# A minibinder for a bacterial MoaD/ThiS family protein

The target is a bacterial protein of the MoaD/ThiS family of small sulfur carriers. Its site combines exposed aromatic side chains on the strands, a neighbouring loop, and a C-terminal tail ending in a methionine and three glycines.

Target sequence: MTALNTSNQPTINLNLYATLSTYRPRNPSHYPIQSGMTLGELVEQLLIPSSTAVTVFVNGKTVAMDSQLRGNEEVKIFPLMGGG

Starting binder, 71 residues: SLEARRFLRRFDEYKEQAKKLGSGNDQFNFLNRGIMELVKEIRKTKKLSEREKREVRQTLYQRMLDYIKNL

Folding the sequences together gives this model.
């Protein structure tokens, strides 16, 4: 019982599609975040290069990269459509 | 216009084909290739104004977003 980050740490259900699946972390269905983390910060934490254009859905809606996560969201990340 | 509707129908047909694929990645990849082909054809056509070309492309992208949000 040495994993100590679970009591205060919200999680999300994270899904990375197509070529982005190479950036999939451990435990994507319960991926730990910090409350208030933005989508831009999430993408950076996943090590997705800043030059990689993405489309992000949170709970089925497209959102701005400065939108904040609170925990328990369904997050889907796709490569930019039509370009790659 | 009739030509614009033909492009949109072709994308709707691609969506029906995509539904038969087993994985969301396969569905995304198929539709992404389809939309790239349609956009290329829209750029070349002489049957649409530049305004119509923009509107058809915007509609295609919105329909793609509506489809993939549930994958």
């Amino acid at each position: 019982m040495t994993a100590l980050n679970t009591s205060n740490q919200p999680t999300i259900n994270l899904n990375l599609y197509a070529t982005l699946s190479t950036y999939r972390p451990r435990n994507p269905s319960h991926y730990p975040i910090q409350s208030g983390m933005t989508l831009g910060e999430l993408v950076e934490q996943l090590l997705i290069p800043s030059s990689t254009a993405v489309t992000v859905f949170v709970n089925g809606k497209t959102v701005a990269m400065d939108s904040q996560l609170r925990g328990n969201e369904e997050v889907k990340i796709f490569p930019l459509m039509g370009g790659g | 216009s009739l030509e614009a509707r033909r492009f949109l129908r072709r994308f709707d047909e691609y969506k029906e084909q995509a539904k038969k694929l087993g994985s969301g990645n396969d569905q995304f990849n198929f539709l992404n290739r389809g939309i790239m082909e349609l956009v290329k054809e829209i750029r070349k056509t002489k049957k649409l104004s530049e305004r119509e070309k923009r509107e058809v492309r915007q509609t295609l992208y919105q329909r793609m977003l509506d489809y993939i949000k549930n994958l």

The binder uses its second and third helices. On helix 2, Phe28 lies against target Ala18, Phe78, Pro79 and Met81, while Asn25 and Asn32 hydrogen-bond to the target backbone. Helix 3 covers target Phe57, Phe78 and Met81. However plausible they look, all structures and binding effects here are computed predictions, not measurements.

Each candidate is made from the best design so far, called the reference, and compared with it.

1. Asn25Phe is predicted to bind far more weakly. Asn25 hydrogen-bonds to the backbone of target Ala18, which a phenyl ring cannot do. The candidate has no reliable placement on the target, so blaming the lost bond or the added bulk is an inference.

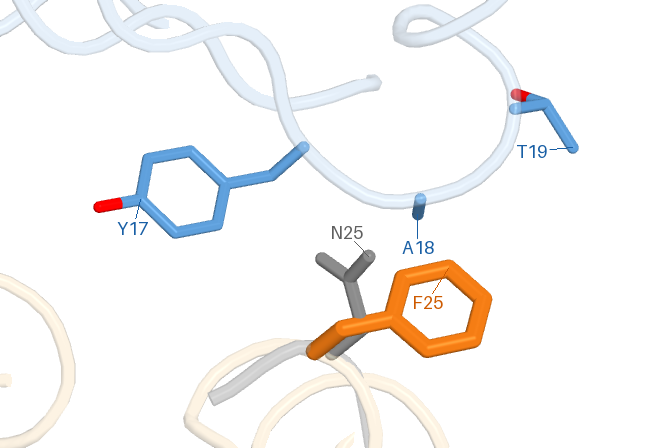
Asn25Phe overlaid on the reference pose near target Tyr17, Ala18 and Thr19, with the old side chain gray, the new one orange and target residues blue. Throughout, dashed lines are the polar contacts of just the one model drawn; the text follows the consensus of the predictions, so the two can differ.

2. Asn25Trp with Ile35Gln comes out far behind in the prediction, with no dependable binding mode. Ile35, on helix 2, only grazes target Gly82, so a second large ring at position 25 is the likelier culprit, though the changes are not separated.

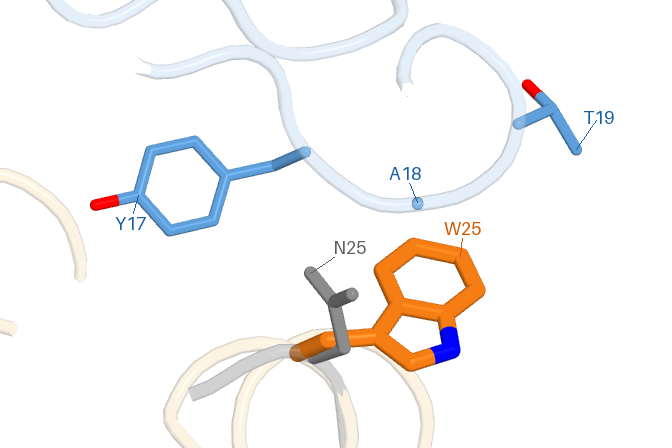
Asn25Trp overlaid on the reference pose beside target Tyr17, Ala18 and Thr19.

3. Phe28Tyr with Lys69Gln is expected to reduce affinity. Tyr28 keeps the ring's contacts and adds a hydrogen bond to the backbone of target Pro79. On helix 3, Gln69 still meets target Phe57, but its backbone bond to target Lys76 is gone, and binder Ile68 leaves target Met81. These losses may outweigh the new bond.

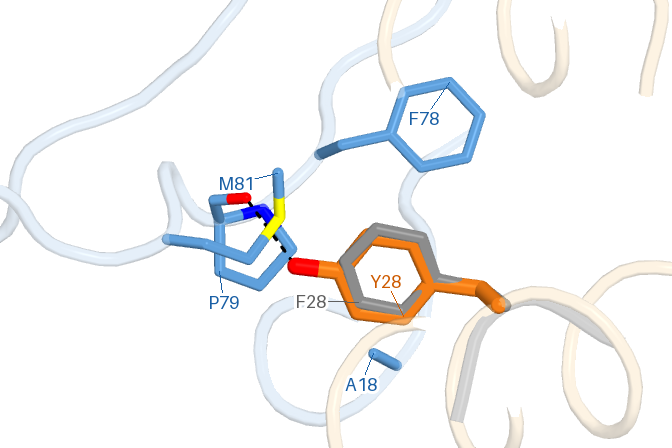
Phe28Tyr among target Ala18, Phe78, Pro79 and Met81.

4. With Asn32Tyr and Met64Ser, predicted affinity falls sharply. In the reference, Asn32 bonds to the backbone of target Gly82, and Met64 on helix 3 rests against target Met81. The candidate cannot be placed with confidence; either crowding the tail or removing its nonpolar support could be responsible.

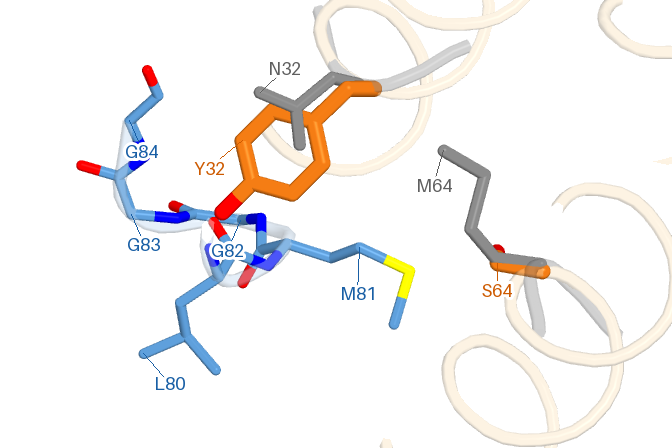
Asn32Tyr and Met64Ser overlaid on the reference pose along target Leu80 to Gly84.

5. Asn25Met is expected to be a much weaker binder, again without a trustworthy pose. Methionine is flexible but cannot replace the hydrogen bond to target Ala18, which suggests that the trouble at this position goes beyond rigid rings to length or polarity.

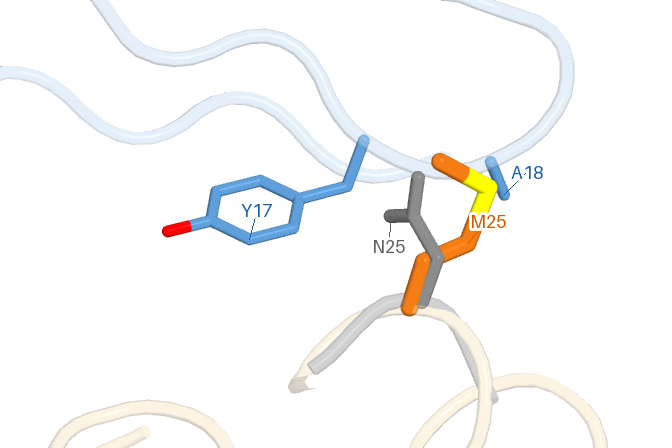
Asn25Met overlaid on the reference pose near target Tyr17 and Ala18.

6. Ile68Pro with Leu71Lys lands far behind in the prediction. Ile68 normally contacts target Phe57, Phe78 and Met81, while the terminal Leu71 touches target Phe78 and bonds through its backbone to target Tyr17. No convincing complex emerges. Proline may distort helix 3, and lysine brings charge to a nonpolar patch.

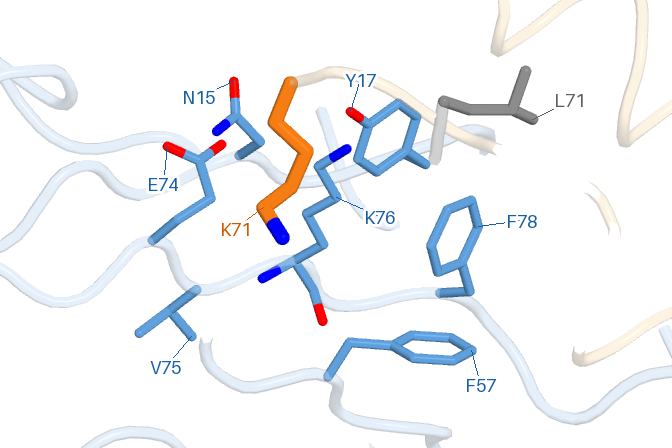
Leu71Lys overlaid on the reference pose near target Tyr17, Phe57, Lys76 and Phe78.

7. Leu65Arg with Ile68Val is predicted to bind more weakly. Both helix 3 positions keep their aromatic partners but lose target Met81, and binder Asn32 and Met36 let go of target Gly82. Poorer packing around the target methionine may loosen the whole tail.

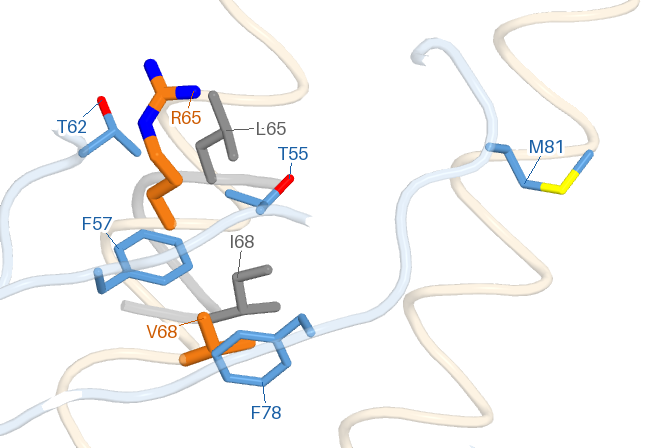
Ile68Val and Leu65Arg with target Thr55, Phe57, Thr62, Phe78 and Met81.

8. For Tyr61Phe with Ile68Val, predicted affinity falls. Phe61, on helix 3, settles against target Met81, which the tyrosine only brushed. However, the shorter Val68 no longer reaches that methionine, and binder Leu71 loses target Phe78. Valine is the shared suspect in this candidate and the previous one, but is not tested alone.

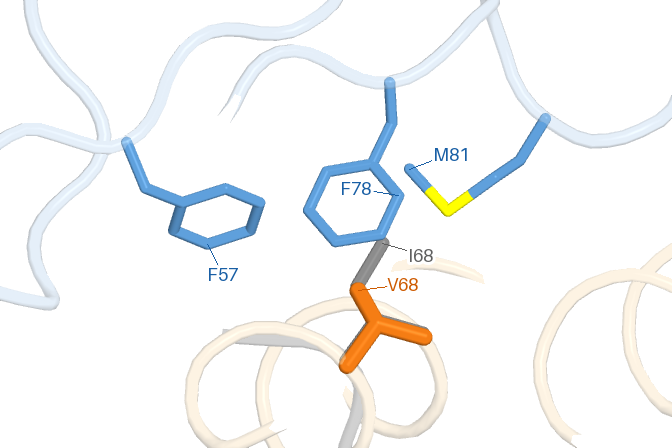
Ile68Val facing target Phe57, Phe78 and Met81.

9. Tyr61Lys with Asn70Asp comes out ahead in the prediction and becomes the reference. Lys61 gives up a marginal contact with target Met81, and Asp70, at the end of helix 3, skims target Lys76 just as asparagine did. Charge attraction to that lysine is conceivable, but the contacts do not explain the gain.

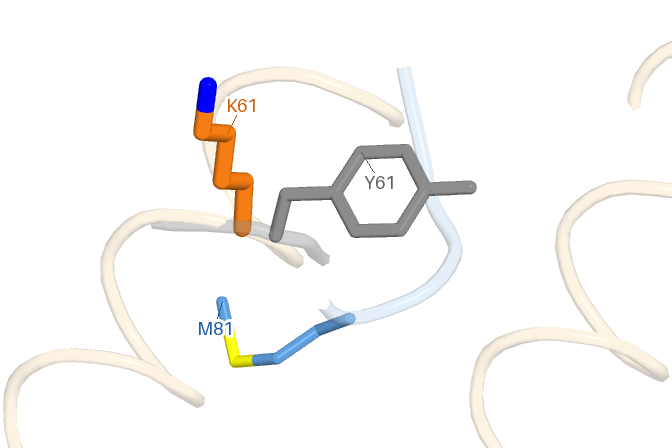
Tyr61Lys shown with target Met81.

10. Met64Gln is expected to reduce affinity greatly. Glutamine still lies against target Met81, so the contacts alone do not account for the drop. Presumably a polar amide is a poor partner for that greasy side chain, a reading that also fits the earlier serine.

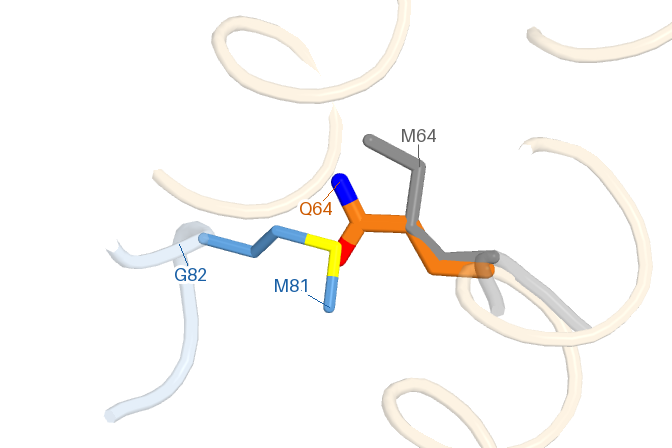
Met64Gln beside target Met81 and Gly82.

11. Asn25Ser is predicted to bind more tightly, and the change is carried forward. Serine preserves the hydrogen bond to the backbone of target Ala18 with a smaller side chain. Set against phenylalanine, tryptophan and methionine, this suggests a tight spot suited to a compact polar group.

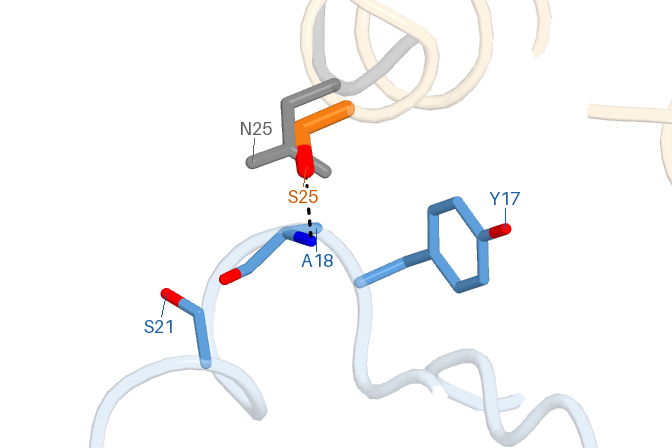
Asn25Ser near target Tyr17, Ala18 and Ser21.

12. Asn29Leu with Asn32Gln is expected to be a weaker binder. On helix 2, Leu29 turns a glancing contact with target Ala18 into packing, and elsewhere binder Lys69 gains target Gly60. The longer Gln32, though, bonds to the backbone of target Leu80, abandoning target Met81 and Gly82, and binder Met36 also loses that glycine. The altered grip on the tail is the likely cost.

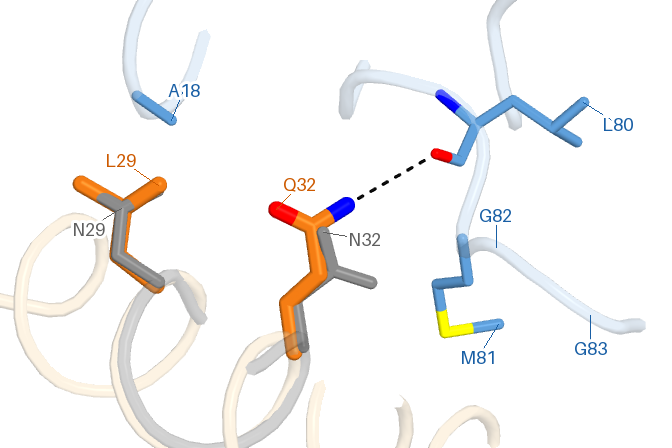
Asn32Gln and Asn29Leu with target Ala18 and Leu80 to Gly83.

13. Met36Tyr leaves predicted affinity about the same and is not kept. This helix 2 position trades packing against target Gly82 for a faint touch on Gly83. Binder Ile35 and Val39 pick up those two glycines, respectively, which may compensate.

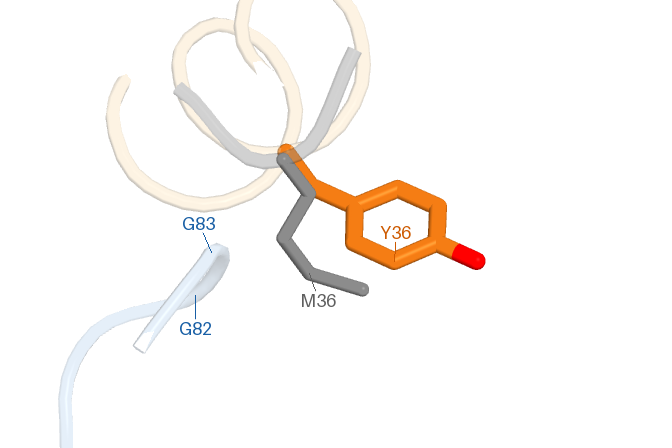
Met36Tyr beside target Gly82 and Gly83.

14. With Phe28Trp and Leu71Gln, the candidate is predicted to bind far more weakly, and its position on the target is uncertain. Both original residues contact target Phe78, and Phe28 also meets target Pro79 and Met81. Tryptophan may be too large for that niche, while glutamine offers less nonpolar surface than leucine.

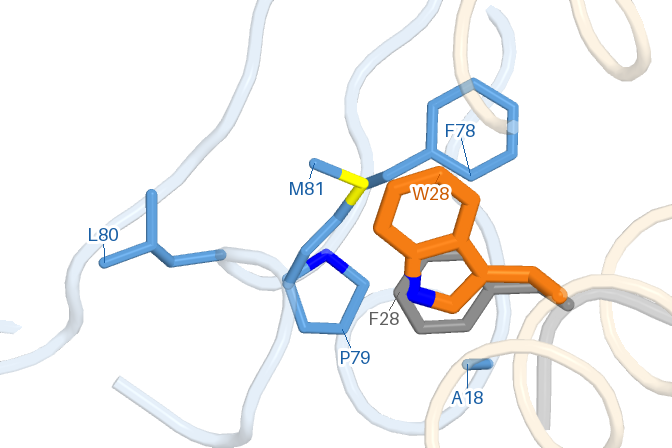
Phe28Trp overlaid on the reference pose among target Ala18 and Phe78 to Met81.

15. Ala4Ser with Asn29Leu comes out roughly level in the prediction, so the reference stands. Position 4, on helix 1, has no lasting target contact either way. Leu29 again leans on target Ala18 without evident benefit or harm, which points to Asn32Gln as the liability in candidate 12.

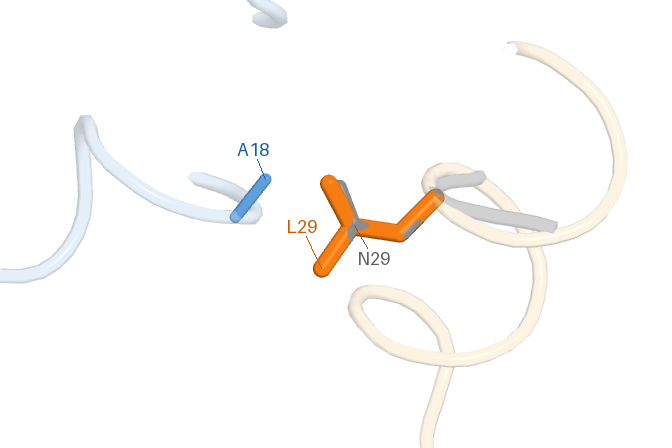
Asn29Leu next to target Ala18.

16. Asn29Glu with Ile35Arg is expected to enhance affinity, and both changes enter the reference. Where Ile35 had no steady partner, Arg35 lies along target Met81 and hydrogen-bonds to the backbone of Met81 and Gly82. Binder Asn32 moves its bond from target Gly82 to Met81, and Glu29 sits more closely against target Ala18. Arginine's reach and hydrogen-bond donors plausibly suit the exposed tail backbone, but neither change can take sole credit.

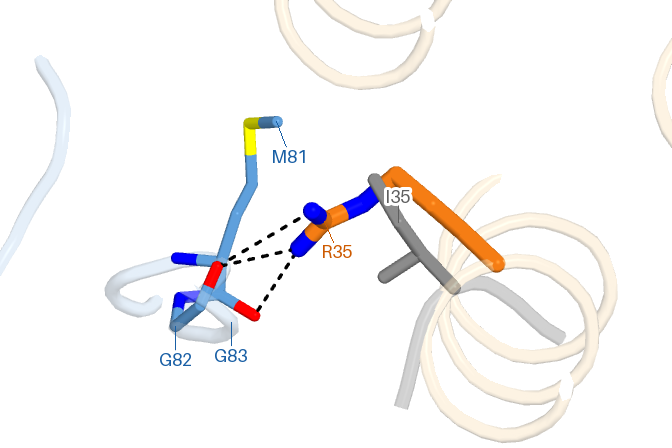
Ile35Arg alongside target Met81, Gly82 and Gly83.

17. Phe28Tyr with Leu65Lys makes predicted affinity fall steeply, and the binder shifts. Tyr28 bonds to the backbone of target Pro79 and gains target Phe57, but leaves Ala18 and Met81. Lys65 loses target Phe57 and Thr62, keeping only Met81. Binder Gly24 and Ser25 now make backbone bonds with target Gly60, while Ser25 and Glu29 release target Ala18 and Asn32 loses its bond to the tail. Added polarity at two nonpolar positions may drive the rearrangement.

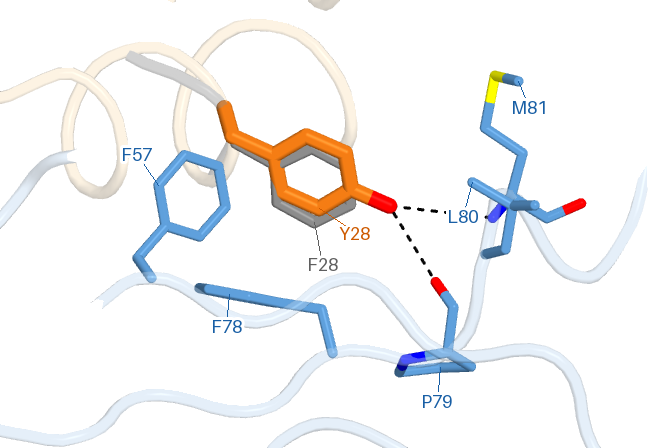
Phe28Tyr with target Phe57 and Phe78 to Met81, the reference binder overlaid on the new pose.

18. Ser25Trp is expected to be a far weaker binder. It removes the hydroxyl suited to bonding with the backbone of target Ala18, and no reliable complex is found. Made alone here, the change supports the inference that position 25 has little room for bulk.

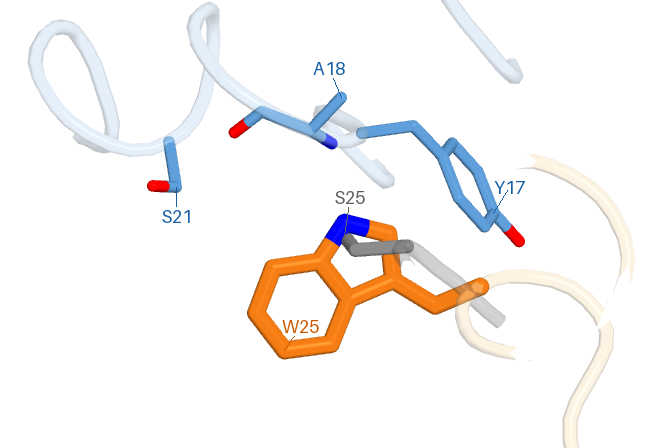
Ser25Trp near target Tyr17, Ala18 and Ser21.

The best design overall is candidate 16, which carries Asn25Ser, Asn29Glu, Ile35Arg, Tyr61Lys and Asn70Asp. It comes out far ahead of the start in the prediction, and its interface is modelled with confidence.

Final binder: SLEARRFLRRFDEYKEQAKKLGSGSDQFEFLNRGRMELVKEIRKTKKLSEREKREVRQTLKQRMLDYIKDL

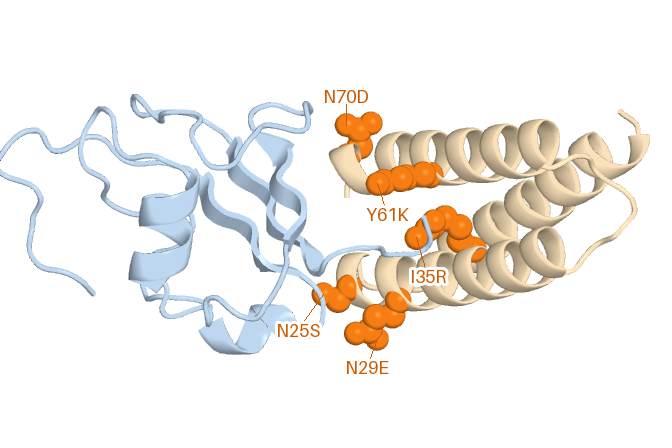
The final complex, with the target pale blue, the binder pale orange and side chains that differ from the start as orange spheres.

For this target, the predictions favor a nonpolar centre bordered by hydrogen bonds to exposed backbone. Binder Phe28, Met64, Leu65, Ile68 and Leu71 together cover target Phe57, Phe78 and Met81, while the backbones of binder Lys69 and Leu71 bond to target Lys76 and Tyr17. Position 25 does best with a small polar side chain, serine, bonded to target Ala18. The target's tail is held by hydrogen bonds from Asn32 and Arg35, with Met36 and Val39 against its glycines. Arg35 is favored in combination with Glu29, as is Lys61 with Asp70, and positions 29 and 36 appear to tolerate some variation.

The predictions most clearly disfavor large nonpolar residues at binder position 25 and a polar replacement for Met64. On the less direct evidence of paired changes, they also argue against enlarging Phe28 or Asn32, putting valine or proline at 68, and placing polar or charged side chains at 65 or 71.